# Designing a minibinder against an archaeal DsrE family protein

Target, a DsrE family protein from an Archaeoglobi archaeon: MEKKKTLTILLCRGPYASEYADIGVGIAKKAMEKGYDVRMFLYMDGVWVQHARQSPKVFPNVGKELEEAIKLGADVRACERCSSARGINEEDIIEGGKITSLYDFVQMLKESDRVLPILG

Starting binder, 89 residues: DDYEVVLEFDDDDAEKLKRHLPLPVLFEKDNFDGDIVLFIFDPKEKKLYTVPASQAKEFRKEHGISSVFSIHIDFDDENGLTIRRYKSN

A model of the two together, with the target as the first chain:
């Protein structure tokens, strides 16, 4: 089988204050449809995007969109320091999400064919 | 030409990208032979491309894209990511 290209998305903005999280997750899902192996690293306020108890009234639920991407095979991880500083622990994140170190992010970058930073 | 259309967008999504991703962005991989590519959004075509950095100036001229941002990401074990944005024409 031909090897898939790996796309890593660095997402640094949280949900509902802007559309950056929606854009990042949307790109992830579209890239998977195009045959990419998709990885995502949540940094700074981006760590909120995998919070399990999001309940927006008028916005699309980006947490649910991210959960769908994970079920389709996206590898989603969040910065440990950023998560801890915000009081986000393993019990607070969506199923299949992960909290990990910047060393994992460095490895993700080295393994990637394409990297898309979404910084806001 | 090594341009690759990554995504195509409808009008609503394209307006979001235009407002929020004025980029292209450059990311340099920390390996010896990794591809260095930009993600460049063309709002007229409503397409997101990957474009090799060496071809980016020619691509921008062909597509009428006048300015870009370069993004440099540094890693520091104690301080985490340092992210800097540089504008260029």
């Amino acid at each position: 089988m031909e090897k898939k290209k790996t796309l890593t998305i660095l997402l640094c903005r949280g949900p509902y204050a802007s559309e950056y999280a929606d854009i990042g997750v949307g790109i992830a899902k579209k890239a998977m449809e195009k045959g990419y192996d998709v990885r995502m690293f949540l940094y700074m306020d981006g760590v909120w995007v995998q919070h399990a108890r999001q309940s927006p009234k008028v916005f699309p639920n980006v947490g649910k969109e991210l959960e769908e991407a994970i079920k389709l095979g996206a590898d989603v991880r969040a910065c440990e320091r950023c998560s801890s500083a915000r009081g986000i622990n393993e019990e607070d994140i969506i199923e299949g999400g992960k909290i990990t170190s910047l060393y994992d992010f460095v490895q993700m970058l080295k393994e990637s064919d394409r990297v898309l930073p979404i910084l806001g | 030409d090594d341009y690759e259309v990554v995504l195509e967008f409808d009008d609503d999504d394209a307006e979001k990208l235009k407002r929020h991703l004025p980029l292209p962005v450059l990311f340099e991989k920390d390996n010896f032979d990794g591809d260095i590519v930009l993600f460049i959004f063309d709002p007229k075509e409503k397409k997101l491309y990957t474009v090799p950095a060496s071809q980016a100036k020619e691509f921008r001229k062909e597509h009428g894209i006048s300015s870009v941002f370069s993004i440099h990401i540094d890693f520091d074990d104690e301080n985490g990511l340092t992210i800097r944005r540089y504008k260029s024409n």

The site spans a helical stretch of the target from Glu19 to Lys34, another from Leu102 to Lys110, and a strand from Arg114 to Ile118, along with nearby strands and loops. It mixes hydrophobic side chains with charged ones.

All structures here are predictions, and the binding outcomes are computed from them, not measured. Each round mutates the running best, initially the starting binder, which has no reliable placement on the target.

## Round 1

Thr50 to Glu and Leu81 to Tyr, both in strands, give a predicted loss. Neither this variant nor its parent settles on the target, so there are no contacts to explain the difference. The starting binder stays.

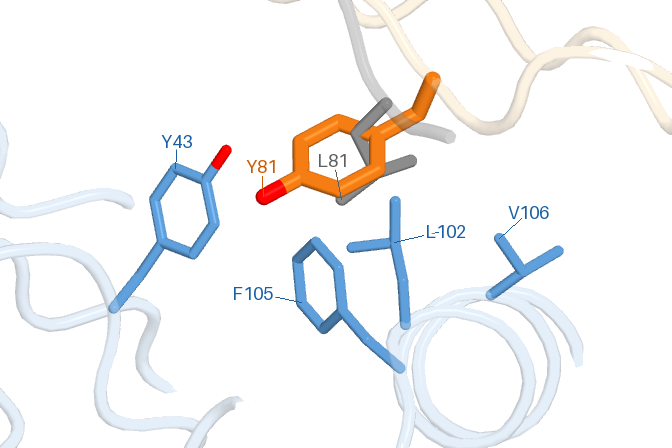
Leu81 to Tyr near target Tyr43, Leu102 and Phe105, with the old binder overlaid on the new pose; close-ups show old side chains gray, new ones orange and target residues blue. The close-ups each come from a single predicted structure, whose polar contacts are dashed; only those that persist from model to model count as bonds in the text.

## Round 2

With Lys16 to Ala, Leu23 to Met and Lys29 to Tyr, the modelled interface deteriorates. The mutations remove positive charge from the first helix and second strand and alter a loop between them. Placement remains uncertain, leaving the cause unknown.

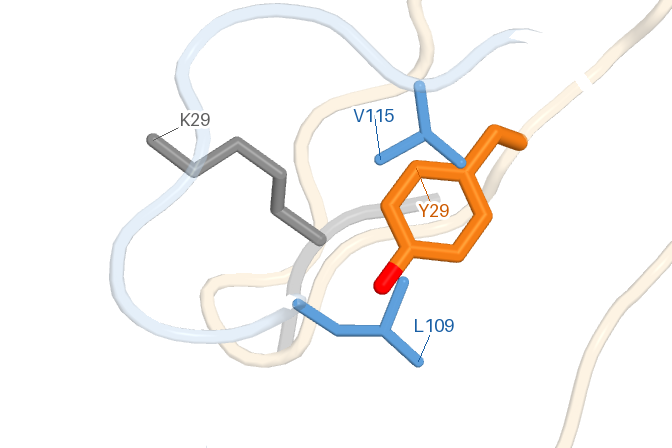
Lys29 to Tyr near target Leu109 and Val115, with the old binder overlaid on the new pose.

## Round 3

Thr50 to Gln, Leu81 to Tyr and Ile83 to Leu are predicted to destabilize the complex. Tyr81 is shared with round 1, but it has different partners each time and no dependable pose, so it cannot be singled out.

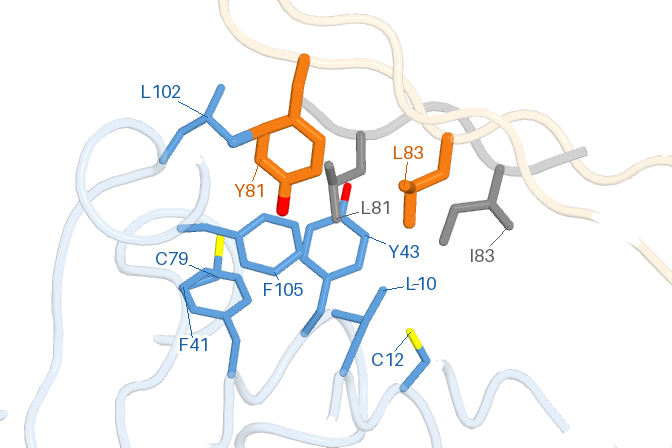
Leu81 to Tyr and Ile83 to Leu near target Tyr43, Leu102 and Phe105.

## Round 4

Leu21 to Phe, Phe27 to Val and Arg85 to Glu produce a large predicted gain, and the binder now takes a defined position. Phe21, in a loop, grazes target Ile23 and Ile118. On the strands, Val27 rests against target Pro117 and Glu85 against target Leu119.

A compact valine may let its strand approach the target more closely than phenylalanine does, though the credit belongs to the set. This variant becomes the running best.

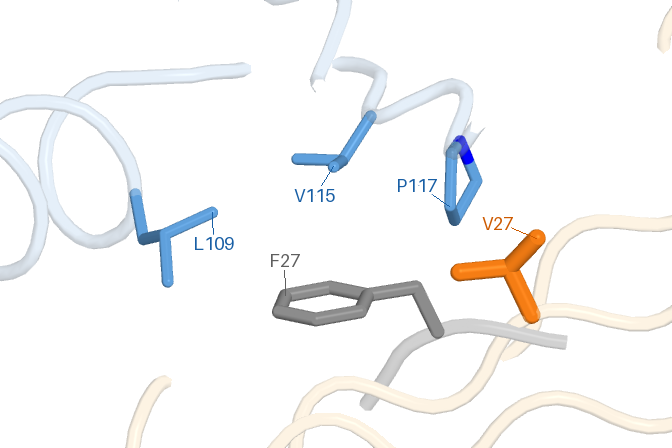
Phe27 to Val beside target Leu109, Val115 and Pro117.

## Round 5

Glu4 to Phe, Leu7 to Ser and Phe32 to Glu make the modelled interface deteriorate sharply, and the defined pose disappears. In the running best, Glu4 only brushes target Tyr36 and Arg114. Strand residue Leu7 lies against target Lys30, Ala31 and Lys34, while loop residue Phe32 covers target Val106, Leu109 and Lys110. Making these two hydrophobic residues polar probably removes important packing.

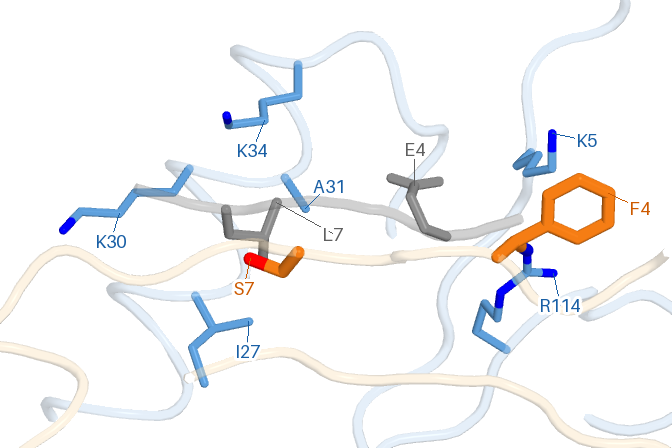
Leu7 to Ser and Glu4 to Phe near target Lys30, Ala31, Lys34 and Arg114.

## Round 6

His20 to Asn and Arg60 to Ala bring a predicted loss. In the first helix, His20 lies against target Glu19, Tyr20 and Ile23. Asn20 still meets the latter two and adds hydrogen bonds to Glu19 and, through backbone, to Tyr20. Position 60, in the second helix, makes no lasting contact either way.

Elsewhere, binder Phe39 and Phe75 gain contacts, while binder Lys29, Ile71 and Glu85 lose theirs with target Val115, Pro117 and Leu119, respectively. That loosening may outweigh the new bonds.

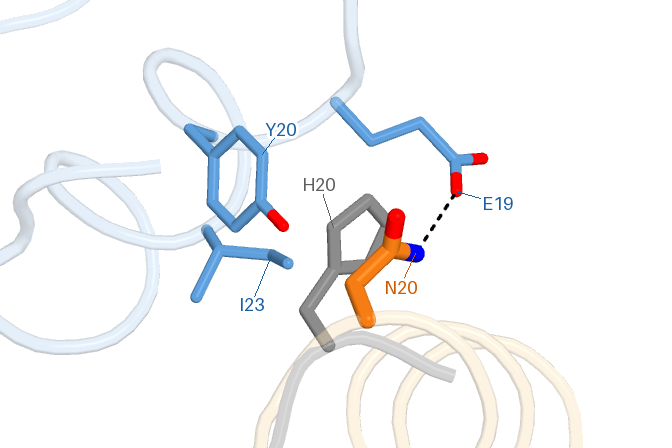
His20 to Asn beside target Glu19, Tyr20 and Ile23.

## Round 7

Tyr3 to Phe, Glu8 to Leu and Thr50 to Glu are predicted to destabilize the complex severely, leaving no reliable pose. Tyr3 has only a glancing contact with target Arg114, but Glu8 forms a salt bridge with target Lys34, which leucine cannot do. Thr50 sits against target Arg114, and offering that arginine an acidic partner does not rescue the combination.

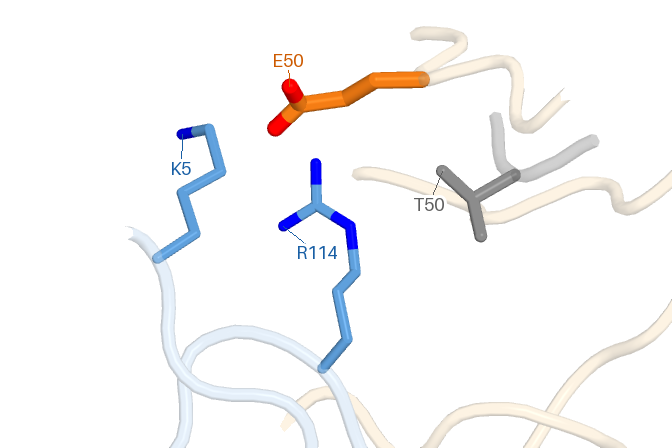
Thr50 to Glu near target Lys5 and Arg114, with the variant overlaid on the earlier pose.

## Round 8

A large predicted loss follows His20 to Phe, Ile71 to Arg and Leu81 to Val, and the binder no longer settles. Arginine puts a charge where strand residue Ile71 meets nonpolar target Pro117 and Leu119. Valine shortens the side chain that reaches target Leu102 and Phe105, and Phe20 offers no polar group to target Glu19. Any of these could contribute.

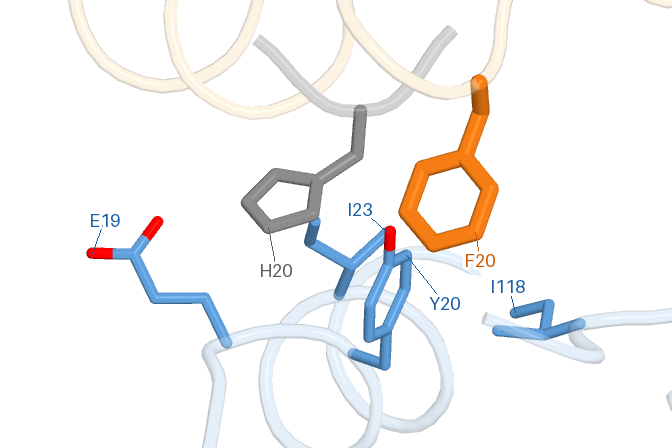
His20 to Phe near target Glu19, Tyr20, Ile23 and Ile118.

## Round 9

After Leu7 to Val, Arg19 to Leu and Ile71 to Val, the modelled interface deteriorates. Val7 keeps target Lys30 and Ala31 but trades Lys34 for Ile27. In the first helix, Leu19 gives up the salt bridge to target Glu19, while Val71 retains target Pro117 and Leu119.

The pose survives, suggesting that smaller hydrophobic residues at 7 and 71 are less disruptive than polar ones. New contacts from binder Glu4, Val25 and Val27 do not make up the loss.

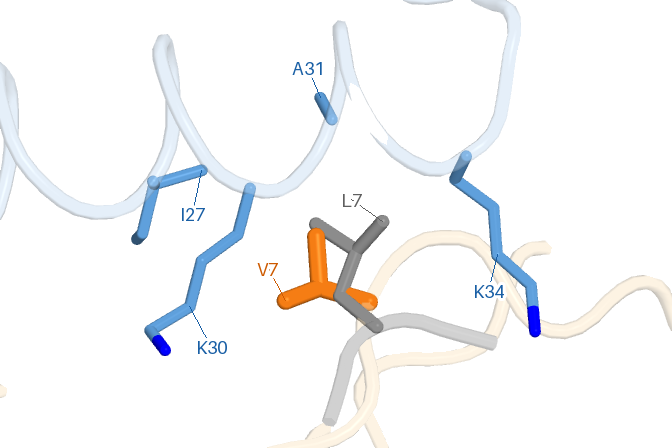
Leu7 to Val beside target Ile27, Lys30, Ala31 and Lys34.

## Round 10

Glu4 to Tyr, Arg19 to Asn and Ile73 to Met leave the modelled interface about level. Tyr4 skims target Tyr36 and Arg114 just as glutamate does. Asn19 loses the salt bridge to target Glu19, while strand residue Met73 presses more firmly on target Val115 and Pro117. These effects may cancel, or each may be small. The round 4 design remains the running best.

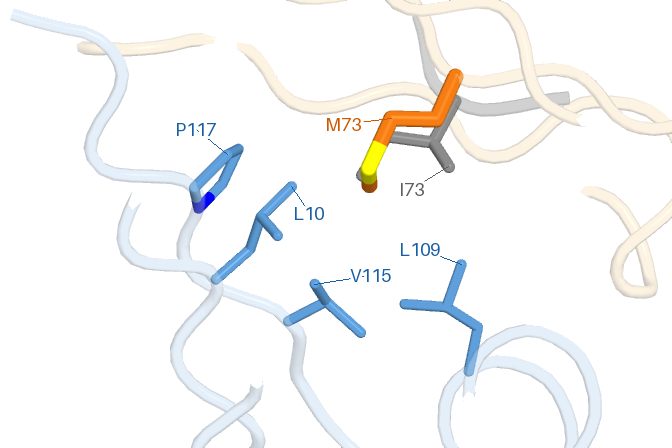
Ile73 to Met near target Leu109, Val115 and Pro117.

## Round 11

His20 to Asn with Pro24 to Leu gives a steep predicted loss and no trustworthy placement. Pro24 has no persistent target contact, but proline restricts the backbone and may shape the loop following the first helix. Since Asn20 is compatible with a defined pose in round 6, suspicion falls more on Leu24.

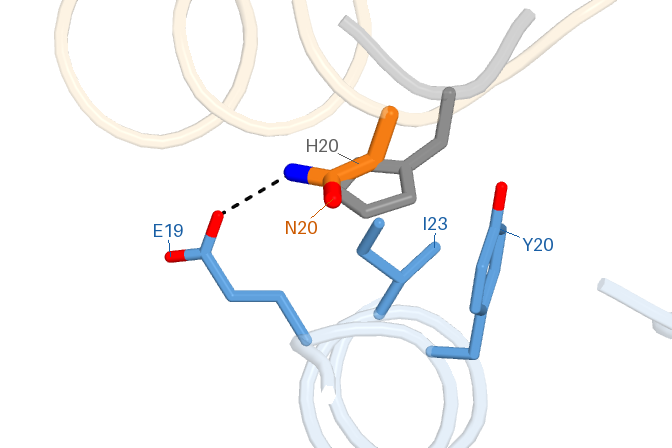
His20 to Asn near target Glu19, Tyr20 and Ile23.

## Round 12

Val6 to Leu and Glu8 to Asp, both in the first strand, are predicted to destabilize the complex. Position 6 exchanges a faint contact with target Lys34 for packing against target Tyr36, and Asp8 keeps the salt bridge to Lys34. The shorter acid may constrain that pairing, but the contacts do not clearly explain the loss.

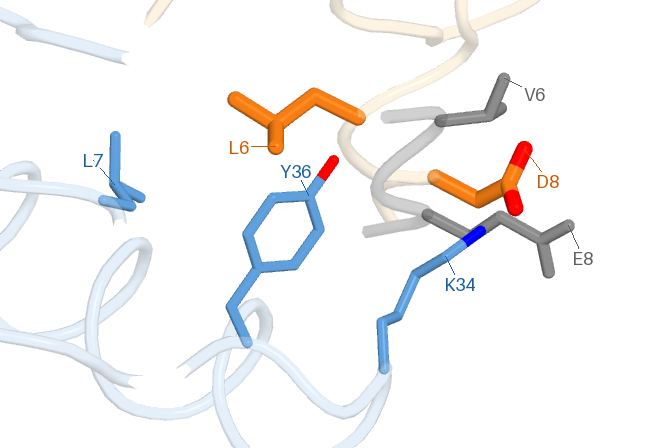
Glu8 to Asp and Val6 to Leu near target Lys34 and Tyr36.

## Round 13

Phe9 to Gly and Val27 to Phe cause a predicted loss. Glycine removes the first-strand ring that lies against target Ile27 and Lys30, and the restored Phe27 meets target Leu116 instead of Pro117.

The binder shifts. Its His20 leaves target Glu19 and Ile23, and its Leu7 leaves target Ala31, while its Glu4 and Asp11 form salt bridges with target Lys5 and Lys30. The new charge pairs apparently cannot replace the original fit.

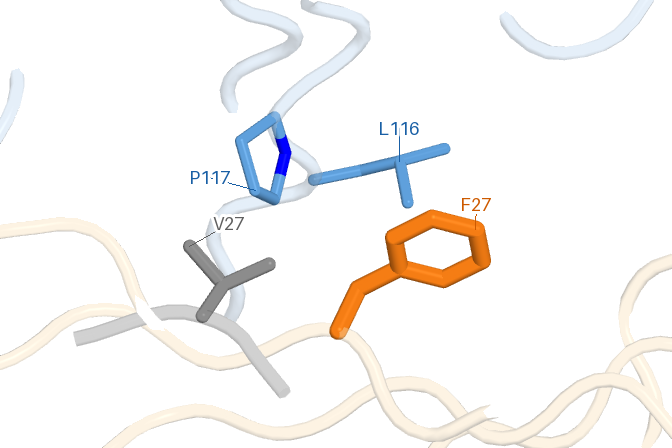
Val27 to Phe near target Leu116 and Pro117, with the old binder overlaid on the new pose.

## Round 14

With Lys16 to Gln and Ile73 to Met, the modelled interface deteriorates greatly and placement becomes unreliable. Met73 is tolerated in round 10, which makes Gln16 the likelier cause. Helix residue Lys16 lies along target Glu19 and Ile23, where its hydrocarbon stem and positive tip plausibly suit a partly nonpolar, partly acidic surface.

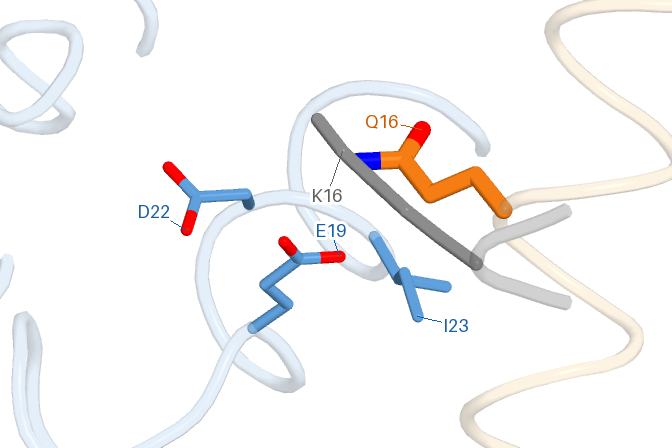
Lys16 to Gln near target Glu19, Asp22 and Ile23.

## Round 15

Leu17 to Ile, His20 to Asn and Val25 to Ile improve the modelled interface. In the first helix, Ile17 sits firmly against target Ile23, which leucine only brushes. Asn20 hydrogen bonds to target Glu19 while staying against Tyr20 and Ile23. Strand residue Ile25 just reaches target Leu116 and Pro117, and binder Phe21 now nestles against target Tyr20 and Ile23.

Asn20 also appears in two losing variants, so the gain seems to depend on its companions, perhaps through tighter packing around target Ile23. All three mutations enter the running best.

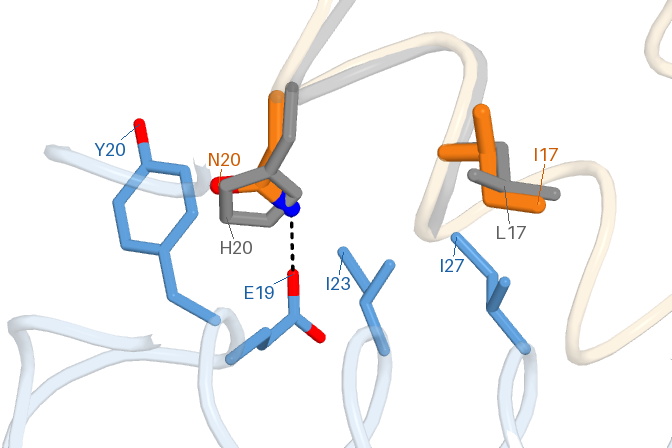
His20 to Asn and Leu17 to Ile beside target Glu19, Tyr20, Ile23 and Ile27.

## Round 16

The strand mutations Lys29 to His, Asp35 to His and Ile83 to Tyr make no appreciable predicted difference. His29 loses lysine's hydrogen bond to the backbone of target Leu109 and its packing with Leu109 and Val115. His35 drops light contacts with target Asp113 and Arg114.

Meanwhile, Tyr83 keeps target Leu119 and adds Met44, and binder Leu81 reaches target Leu10 and Tyr43. These gains may offset the losses, and the running best is unchanged.

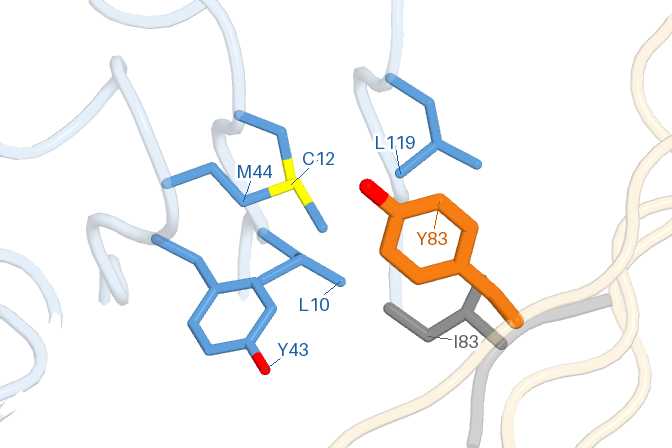
Ile83 to Tyr near target Tyr43, Met44 and Leu119.

## Round 17

Ile25 to Arg and Phe39 to Val result in a predicted loss. Arg25 only skims target Pro117 and Gly120, bringing charge to a largely nonpolar stretch. Val39, in the third strand, keeps target Leu116 but no longer reaches Val115. Both changes plausibly reduce hydrophobic cover of the target strand.

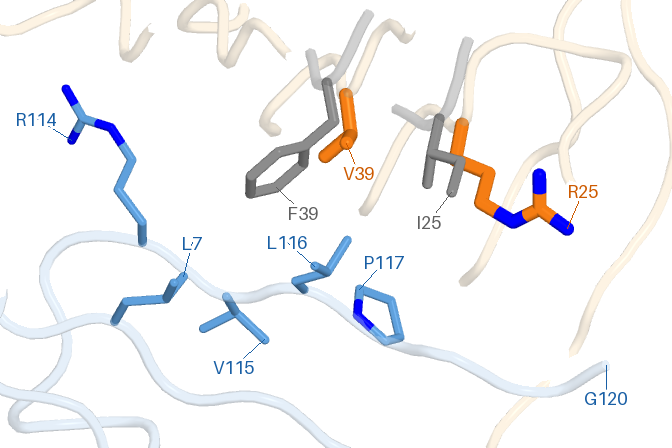
Phe39 to Val and Ile25 to Arg near target Val115, Leu116, Pro117 and Gly120.

## Round 18

Val6 to Leu and Lys47 to Ile are predicted to stabilize the complex. Leu6 grazes target Lys34 as valine does, and position 47, in the fourth strand, has no regular target contact before or after. Binder Phe75 gains target Tyr103, while binder Thr50 loses its hydrogen bond and packing with target Arg114.

The direct contacts do not explain the gain. Leu6 accompanies a loss in round 12, and isoleucine's preference for strands could help indirectly, but neither mutation is tested alone. Both are kept.

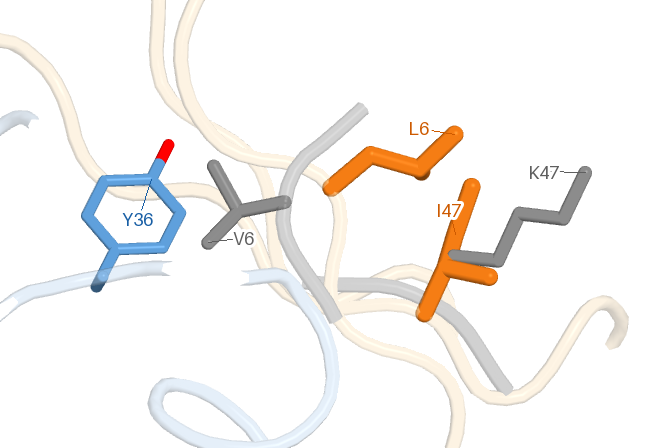
Val6 to Leu and Lys47 to Ile, shown with target Tyr36.

## The resulting design

The round 18 design is the best overall, with a confidently modelled interface and a large predicted gain over the start. It combines the mutations of rounds 4, 15 and 18.

Final binder: DDYEVLLEFDDDDAEKIKRNFPLPILVEKDNFDGDIVLFIFDPKEKILYTVPASQAKEFRKEHGISSVFSIHIDFDDENGLTIREYKSN

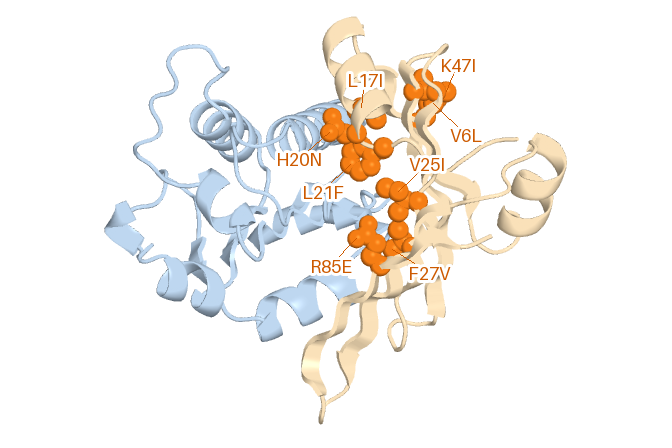
The whole final complex, with the target pale blue, the binder pale orange and side chains that differ from the start as orange spheres.

## What this target wants

The predictions favor broad hydrophobic cover of target Val115 to Leu119, supplied by a compact Val27 together with Phe39, Ile71 and Ile83. They also favor substantial nonpolar side chains against the helices: binder Leu7 and Phe9 along target Ile27 to Lys34, Ile17 and Phe21 at target Ile23, and Phe32, Phe75 and Leu81 along target Tyr103 to Lys110.

Polar partners complete the modelled interface. Binder Lys16, Arg19 and Asn20 gather at target Glu19, while binder Glu8 pairs with target Lys34 and binder Glu4 with target Arg114. Binder Lys29 hydrogen bonds to the target backbone, though it and Arg19 can each be replaced without net predicted loss in some combinations.

The predictions argue against polar or charged residues at binder positions 7, 25, 32 and 71, against shrinking Phe9 or Phe39, and against replacing Glu8, Lys16 or Pro24. Because every round changes several residues, these preferences are inferred from combinations.